The target is an archaeal cytotoxic translational repressor from a toxin-antitoxin stability system. The site of interest spans an acidic helix and neighbouring strands, where hydrophobic side chains lie among charged ones.

Target sequence: MSYNVLIAADAREYVSVLDEKSTRIVKENLRKLADDPYPRPKSGSGDQEKVVVDGEEIYRLHIGRTHTAFYDVLEGENEVRVVEIMDIDEAHRRYD

The starting binder is an antibody Fv: VH: QVQLVQSGSELKKPGASVKVSCKASEYTFNLYGINWVKQAPGQGFEWMGWIDTETGEPTYAQGFTGRFVFSLDTSVSTAYLQISSLKAEDTATYYCANFSYLYQHYWGQGTTVTVSS VL: DVVMTQTPPSLPVNPGEPASISCRSSQSHRYRLGFTKLHWYLQKPGQSPQLLIYKRSNRASGVPDRFSGSGSGTDFTLKISWVEAEDVGVYFCSQTYFDDITFGGGTKLEIK

Predicted starting complex, target first:
Amino acid sequence: MSYNVLIAADAREYVSVLDEKSTRIVKENLRKLADDPYPRPKSGSGDQEKVVVDGEEIYRLHIGRTHTAFYDVLEGENEVRVVEIMDIDEAHRRYD
Amino acid sequence: QVQLVQSGSELKKPGASVKVSCKASEYTFNLYGINWVKQAPGQGFEWMGWIDTETGEPTYAQGFTGRFVFSLDTSVSTAYLQISSLKAEDTATYYCANFSYLYQHYWGQGTTVTVSS
Amino acid sequence: DVVMTQTPPSLPVNPGEPASISCRSSQSHRYRLGFTKLHWYLQKPGQSPQLLIYKRSNRASGVPDRFSGSGSGTDFTLKISWVEAEDVGVYFCSQTYFDDITFGGGTKLEIK
Repeated sequence: MSYNVLIAADAREYVSVLDEKSTRIVKENLRKLADDPYPRPKSGSGDQEKVVVDGEEIYRLHIGRTHTAFYDVLEGENEVRVVEIMDIDEAHRRYD
Repeated sequence: QVQLVQSGSELKKPGASVKVSCKASEYTFNLYGINWVKQAPGQGFEWMGWIDTETGEPTYAQGFTGRFVFSLDTSVSTAYLQISSLKAEDTATYYCANFSYLYQHYWGQGTTVTVSS
Repeated sequence: DVVMTQTPPSLPVNPGEPASISCRSSQSHRYRLGFTKLHWYLQKPGQSPQLLIYKRSNRASGVPDRFSGSGSGTDFTLKISWVEAEDVGVYFCSQTYFDDITFGGGTKLEIK
């Protein structure tokens, strides 16, 4: 089952200030969420993770060693919504 | 520092149109989205939607998908809100705002549109 | 279809006293609260709104440390540890989920 990957304005703005190489890497990794947005602990690459913030489950995707995308999966709408992208140092300060 | 300067307040009759401008007075790289916000007299703020200044693609909130049009003129760093077929309920102060992910949120000074017969 | 309920609508305070303002979001089955971004703004008399607090608890540039934000889930609070005359104005919260923004109804802070 393939999902529509939607990118929030804040996340698009983050990507818009990246260099061309980083932009391609981020976009390529986000595209993969269309096919498999869920972590696979035993068979997956380990770059997707379910985390709990304020009692709610969210997902994050590690992109290289530099970027982290936070996303939601809306099964009823067949959508993956990338809500925020930040560098890994900021992500650690906020969620780890 | 980004500054958003809006056009002057207007008095209109029902059925007329109005076009509010929002000019970035100083160039910045954080002008990627212009939001429009309505504040009716004695009431709170109501988000109308936004326009992506890079692509020109507007997004409208529910309730603002008909008579309201967002547009750009990127050559003069200006966003526009056009309201057609004005009604008395459109009487409000309209703000443009930049809600950058860098959290340097800037609001224009507001433009009051008064619709009266 | 998120509604932000902000209390109180009016807040008279003596100078030097603390103040507290609350925002509560309604919930929709379509929204996940962990992704919501909650901000606080101040509109001083005759001025444009200015950002005070972003993402619940981060002070915007130039905002004094007597302003603090907190909360989680559906309940959020802005606190002023001591009120000064320059703090007069209308305070309002906003909640953002994805691209959707909802504002609270506002709180008018006044000096007694």

Nothing here was measured; all structures and binding outcomes are computational predictions. Binder residues carry H: for the heavy chain or L: for the light, and target residues have no prefix. Numbering is sequential along each chain. Each variant is built on, and compared with, the current lead, the best design so far.

## Aromatics in CDR-H2 and CDR-L3

Is the predicted effect of H:W50Y/L:F98D on affinity positive, negative, or null? Strongly negative.

In the starting design, H:Trp50 rests against Ala9 and Arg12, while L:Phe98 covers Leu6, Ile7, Ala8 and Arg81. The variant cannot be placed reliably on the target. Burying aspartate in a largely nonpolar patch is probably costly, but shrinking the tryptophan may also contribute.

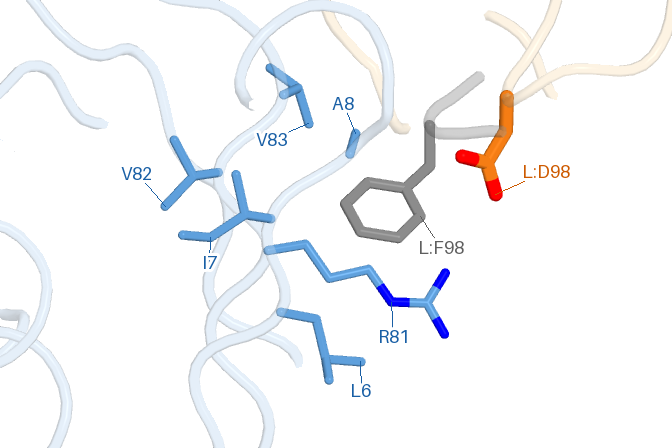
L:F98D is shown with the old side chain gray, the new one orange, and target residues including Leu6, Ile7, Ala8 and Arg81 blue. Only one of the repeated predictions is pictured each time, with dashes for its possible hydrogen bonds; some don't hold up in repeat predictions, and the text doesn't count them.

## An aspartate in CDR-L3

Briefly, what does L:D100I do to predicted binding? It improves it, and this variant becomes the current lead.

Neither aspartate nor isoleucine keeps a steady contact with the target here, so the contacts do not explain the gain. Shedding negative charge near an acidic target is one possible reason.

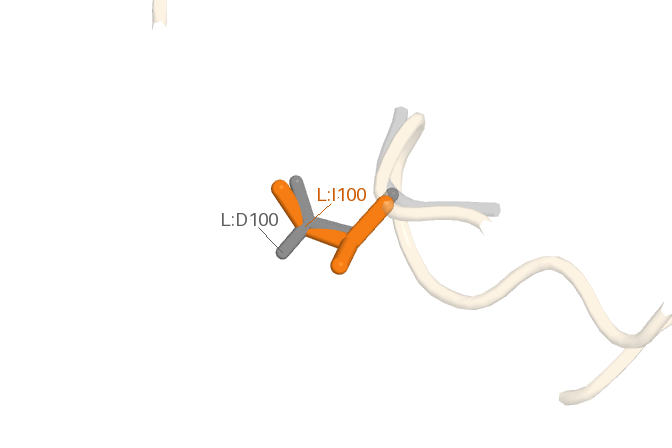
L:D100I is shown with no target residue near enough to draw.

## A hydroxyl on the ring

Could L:F98Y give the binder a tighter hold on the target? No, a looser hold is predicted.

Tyrosine meets Leu6, Ile7, Ala8 and Arg81 just as phenylalanine does. With the partners unchanged, the likely cost is the hydroxyl, which may be awkward to accommodate on this patch.

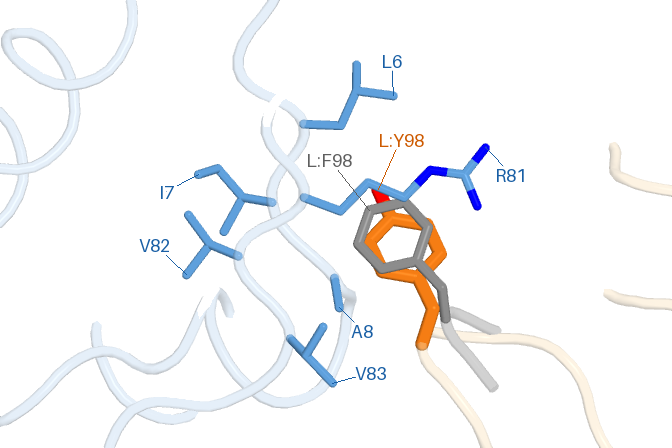
L:F98Y appears beside target Leu6, Ile7, Ala8 and Arg81.

## Basic residues in CDR-L2

Is the computed effect of L:K55N/L:R56S on affinity positive, negative, or null? Negative.

L:Lys55 forms a salt bridge with Glu84, despite the like charge of nearby Arg94, and L:Arg56 pairs with Asp54. Asparagine only grazes Arg94, and serine finds no lasting partner. L:Lys37 picks up Glu84, apparently too little compensation, and loses its hydrogen bond to the Val83 backbone.

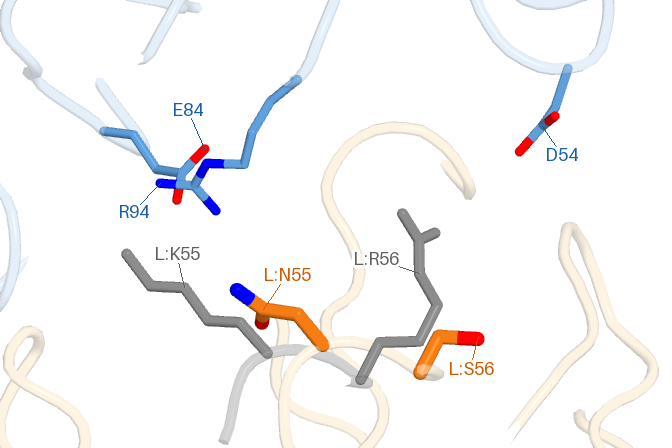
L:K55N/L:R56S is drawn with target Asp54, Glu84 and Arg94.

## A lysine in CDR-H3

In short, how does H:L102K affect modelled binding? It impairs it.

H:Leu102 lies against Glu13 and Val17, whereas lysine settles on nothing, even with an acid nearby. H:Tyr103 gains a hydrogen bond to Asp10, but H:Tyr101 leaves that residue and L:Lys37 loses its bond to Val83. Nonpolar packing seems to suit this spot better than charge.

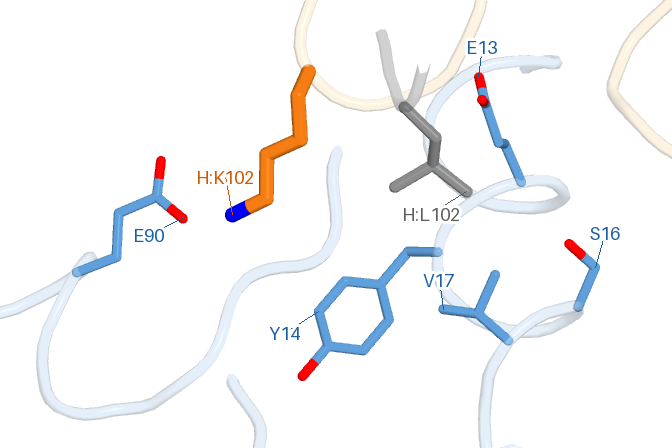
H:L102K is shown near target Glu13, Tyr14, Ser16 and Val17.

## Swaps in CDR-L1 and CDR-L3

Could L:K37Q/L:Y97F tighten the binder's hold? No, the predicted hold is far looser.

In the current lead, L:Lys37 makes a salt bridge with Asp10 and a hydrogen bond to the Val83 backbone, while L:Tyr97 only brushes Asp72, Leu74 and Arg81. The variant yields no trustworthy pose. Losing the lysine's charge is a plausible cause, though neither swap is tested alone.

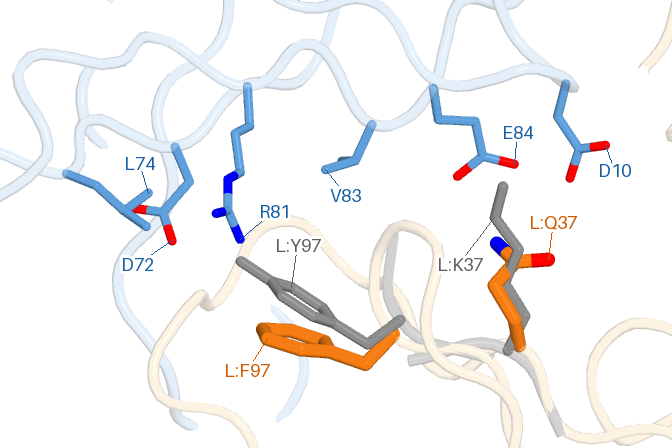
L:K37Q/L:Y97F is laid onto the earlier design's pose, near target Asp10, Asp72, Arg81 and Val83.

## A leucine in CDR-L1

Is the expected effect of L:L33T on affinity positive, negative, or null? Essentially null, so the current lead stays.

L:Leu33 leans on Glu56 and hydrogen-bonds to it through its own backbone. Threonine makes no persistent contact in this variant, which suggests that leucine's contacts contribute little.

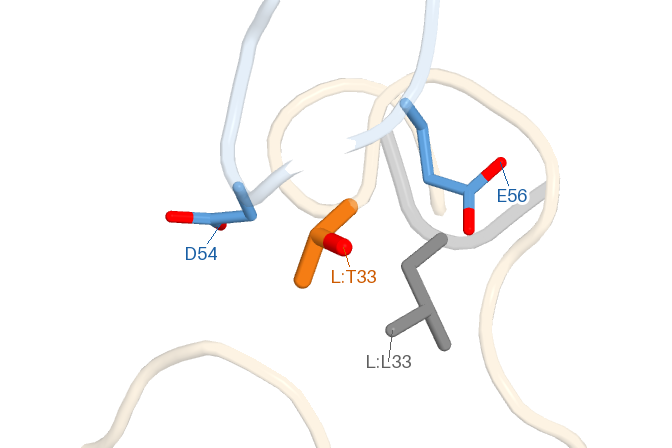
L:L33T appears with target Asp54 and Glu56.

## The third loop of each chain

Briefly, what does H:S100G/L:F98E do to computed binding? It impairs it severely.

Glycine removes the hydroxyl that H:Ser100 offers to Glu13, and glutamate brings charge to the patch around Leu6, Ile7 and Ala8. No dependable pose emerges, and either swap could be responsible.

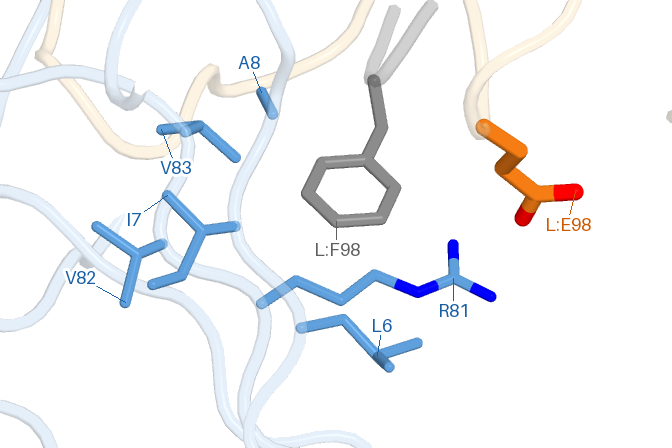
L:F98E is laid onto the earlier design's pose, beside target Leu6, Ile7, Ala8 and Arg81.

## An arginine and an isoleucine

Could L:R32K/L:I101T give the binder a tighter hold? Yes, a tighter hold is predicted, and both swaps join the current lead.

In CDR-L1, L:Arg32 by now only skims Glu56, whereas lysine packs against it. Position L:101 in CDR-L3 has no lasting partner before or after. Elsewhere, H:Tyr32 gains contact with Ala9. The binder may sit more snugly, but neither swap can take sole credit.

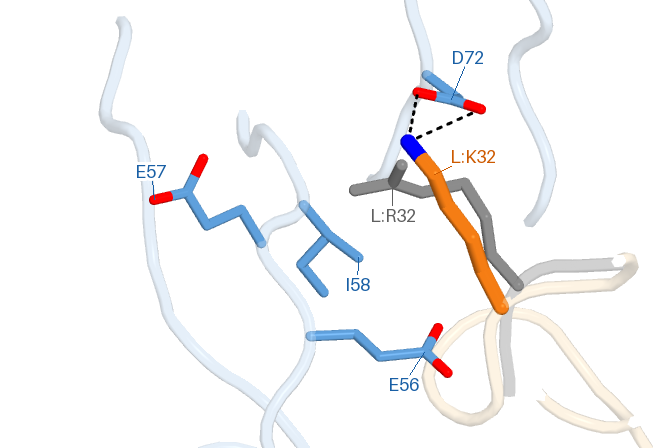
L:R32K is drawn with target Glu56, Glu57, Ile58 and Asp72.

## Aromatics in CDR-H1 and CDR-L3

Is the modelled effect of H:Y32W/L:F98E on affinity positive, negative, or null? Strongly negative.

H:Tyr32 lies along Ala9, Arg12, Glu13 and Ser16, and the patch under L:Phe98 now includes Val82 and Val83. The variant has no convincing placement. Tryptophan may crowd the helix, while an acid at L:98 is again a suspect, though never tested alone.

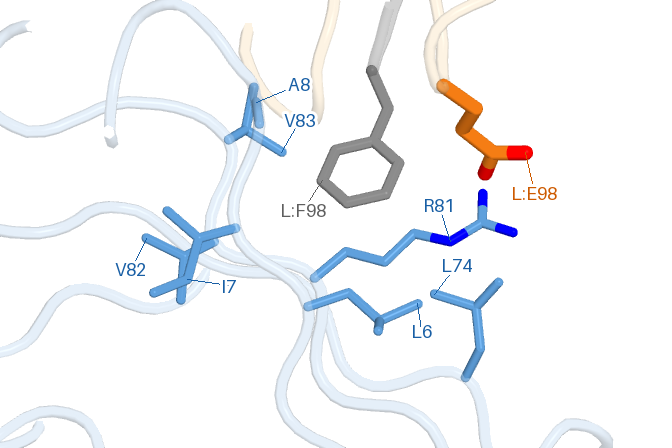
L:F98E is superimposed on the earlier design's pose, near target Leu6, Ile7, Ala8, Arg81 and Val83.

## A proline in CDR-L1

In short, how does L:G34P affect predicted binding? It has no clear effect, and glycine stays.

L:Gly34 only grazes Val53, Glu56 and Tyr95, while proline nestles against Val53, Glu56 and Ile58. The added packing may be offset by the constraint proline puts on the loop's backbone.

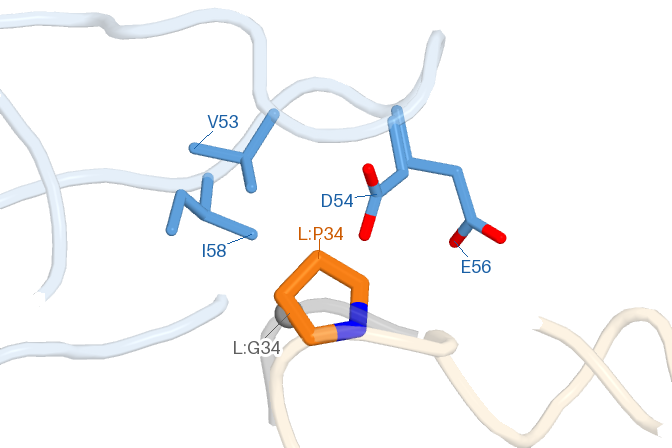
L:G34P appears with target Val53, Asp54, Glu56 and Ile58.

## An aliphatic side chain in CDR-L3

Could L:F98L strengthen the binder's grip? No, the computed hold is looser.

Leucine keeps Arg81 and Val83 but gives up Leu6, Ile7, Ala8 and Val82. A new hydrogen bond from L:Lys32 to the Glu57 backbone does not make up for that. Being hydrophobic seems insufficient here without the breadth of the ring.

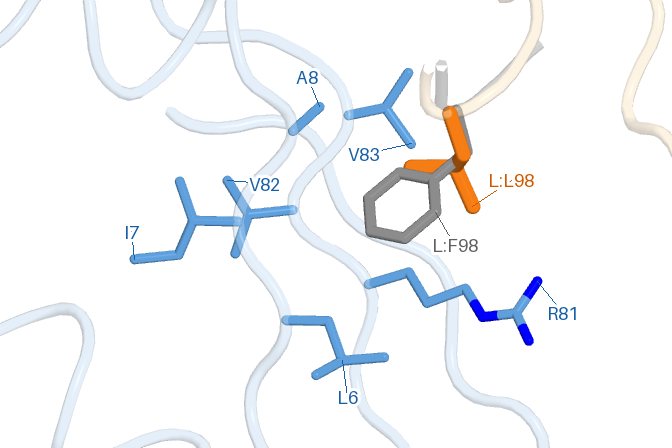
L:F98L is shown with target Leu6, Ile7, Ala8, Arg81, Val82 and Val83.

## The first loop of each chain

Is the expected effect of H:N30H/L:H29D on affinity positive, negative, or null? About null, so neither swap is kept.

Where H:Asn30 only brushes Glu13 and Ser16, histidine hydrogen-bonds to Ser16 and rests on Val17. Aspartate at L:29 gives up a faint touch on Glu56, and H:Leu102 loses its contact with Glu13. The gains and losses may cancel.

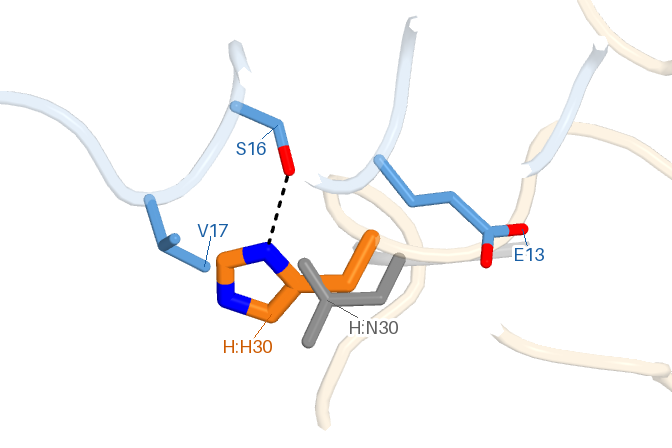
H:N30H is drawn beside target Glu13, Ser16 and Val17.

## A threonine in CDR-L1

Briefly, what does L:L33T do to modelled binding in the current lead? It improves it, and the swap is carried forward.

Leucine merely leans on Glu56, whereas threonine hydrogen-bonds to it through both backbone and side chain. L:Lys32 gains the Glu57 backbone and Ile58, and the L:Gly34 backbone bonds to Arg94. In exchange, L:Lys37 releases Val83 and Glu84, and L:Lys55 loses its salt bridge to Glu84.

The same swap makes little difference before L:R32K/L:I101T arrives, so its value depends on context, perhaps on the neighbouring lysine.

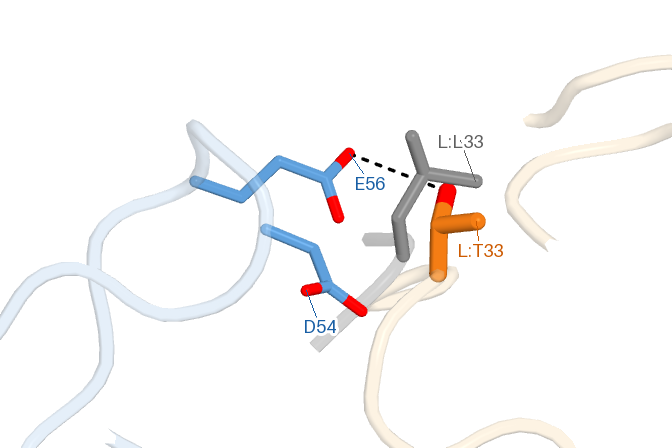
L:L33T is shown next to target Asp54 and Glu56.

## A tyrosine in CDR-L1

Could L:K32Y give the binder a tighter hold? No, a looser one is expected.

L:Lys32 bonds to the Glu57 backbone and lies against Ile58 and Asp72, but tyrosine only skims Glu56. L:Thr33 also loses its hydrogen bonds, although L:Lys37 regains Val83 and L:Lys55 regains Glu84. A slender, positive side chain probably fits this acidic spot better than a ring.

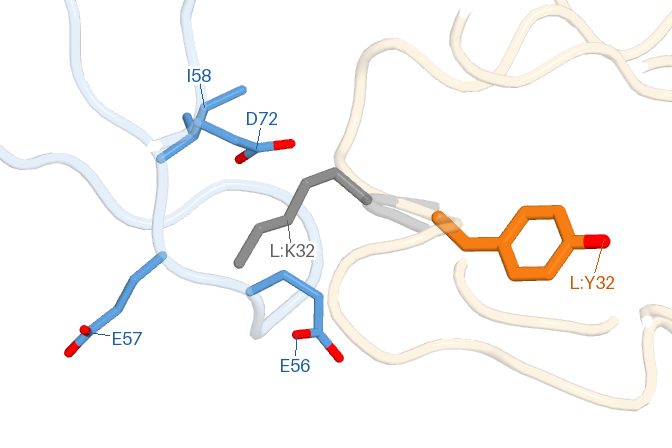
L:K32Y appears with target Glu56, Glu57, Ile58 and Asp72.

## An asparagine in CDR-H1

Is the predicted effect of H:Y32N on affinity positive, negative, or null? Negative.

Asparagine keeps Ala9 and hydrogen-bonds to Glu13, but lacks tyrosine's reach to Arg12 and Ser16. The light chain adjusts too: L:Lys32 gains a salt bridge with Asp72 but leaves Ile58, L:Gly34 loses Arg94, and L:Phe35 loses Val53. New polar bonds apparently cannot replace broad packing along the helix.

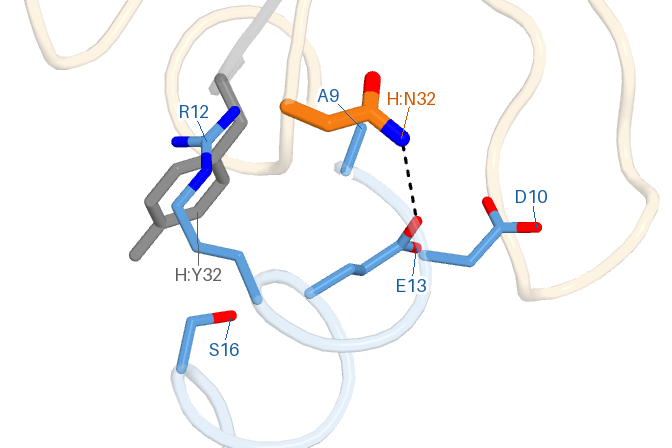
H:Y32N is drawn with target Ala9, Asp10, Arg12, Glu13 and Ser16.

## A glutamate and a tyrosine

In short, how does L:T33E/L:F98Y affect computed binding? It impairs it greatly.

Glutamate forfeits threonine's hydrogen bonds and hardly meets Asp54 and Glu56, which probably repel it. Tyrosine retains only Ala8 and Arg81 of phenylalanine's partners. L:F98Y alone is less damaging in an earlier lead, so both swaps may contribute.

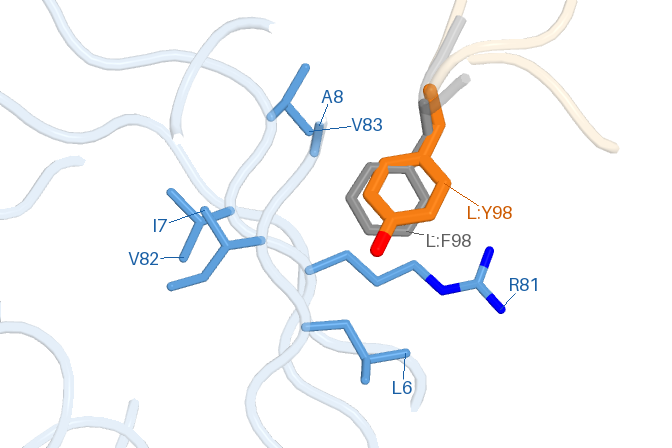
L:F98Y is shown near target Leu6, Ile7, Ala8, Arg81, Val82 and Val83.

## Near neighbours in CDR-L1

Could L:T33R/L:F35Y tighten the binder's hold? No, the modelled hold is looser.

Arginine finds no stable partner where threonine bonds to Glu56. L:Phe35 sits among Val53, Ile58, Phe70, Val83, Glu84 and Arg94, and tyrosine adds a hydrogen bond to Glu84 but loses Phe70 and Arg94. The binder shifts, and L:Lys32 leaves Glu57 and Ile58. Despite polar bonds gained elsewhere, the swaps together seem to disturb the loop's fit.

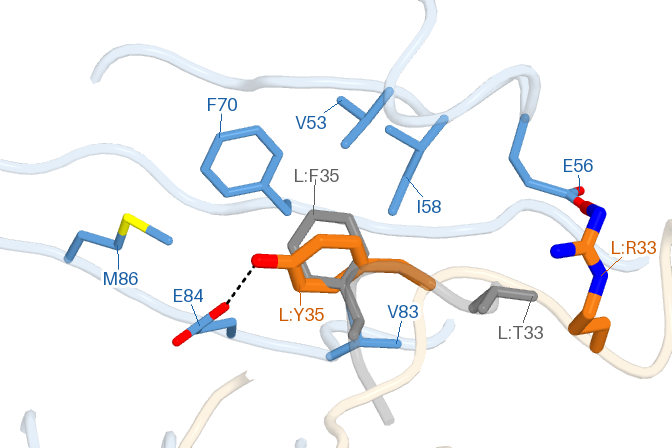
L:T33R/L:F35Y appears with target Val53, Glu56, Ile58, Phe70, Val83 and Glu84.

## What the target asks of a binder

The best design carries L:R32K/L:L33T/L:D100I/L:I101T. It has a confidently modelled interface and is predicted to bind far better than the start.

Final sequence: VH: QVQLVQSGSELKKPGASVKVSCKASEYTFNLYGINWVKQAPGQGFEWMGWIDTETGEPTYAQGFTGRFVFSLDTSVSTAYLQISSLKAEDTATYYCANFSYLYQHYWGQGTTVTVSS VL: DVVMTQTPPSLPVNPGEPASISCRSSQSHRYKTGFTKLHWYLQKPGQSPQLLIYKRSNRASGVPDRFSGSGSGTDFTLKISWVEAEDVGVYFCSQTYFDITTFGGGTKLEIK

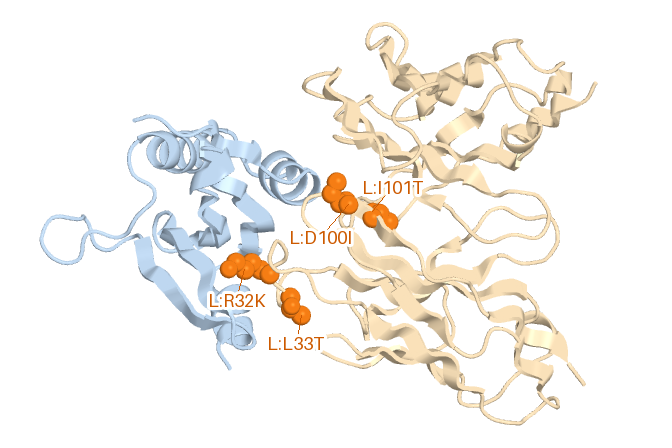
The final complex shows the target pale blue, the binder pale orange, and side chains that differ from the start as orange spheres.

The predictions favor phenylalanine at L:98, spread over Leu6 to Ala8 and Arg81 to Val83. Tyrosine and leucine each do worse, and every paired variant with an acid there does far worse. L:Phe35 covers another nonpolar patch around Val53, Ile58 and Phe70, though it is never swapped alone. Along the helix, the models prefer the broad ring of H:Tyr32 and the nonpolar H:Leu102.

Around Glu56 and Glu57, they favor lysine at L:32 beside a small hydrogen-bonding threonine at L:33. Paired swaps also suggest keeping L:Lys37 opposite Asp10 and retaining the basic residues of CDR-L2. Away from direct contact, isoleucine is preferred to aspartate at L:100.

The predictions argue against shrinking the packed rings, putting polar groups on the nonpolar patches, or adding positive charge merely because an acid is near, as at H:102 or L:33.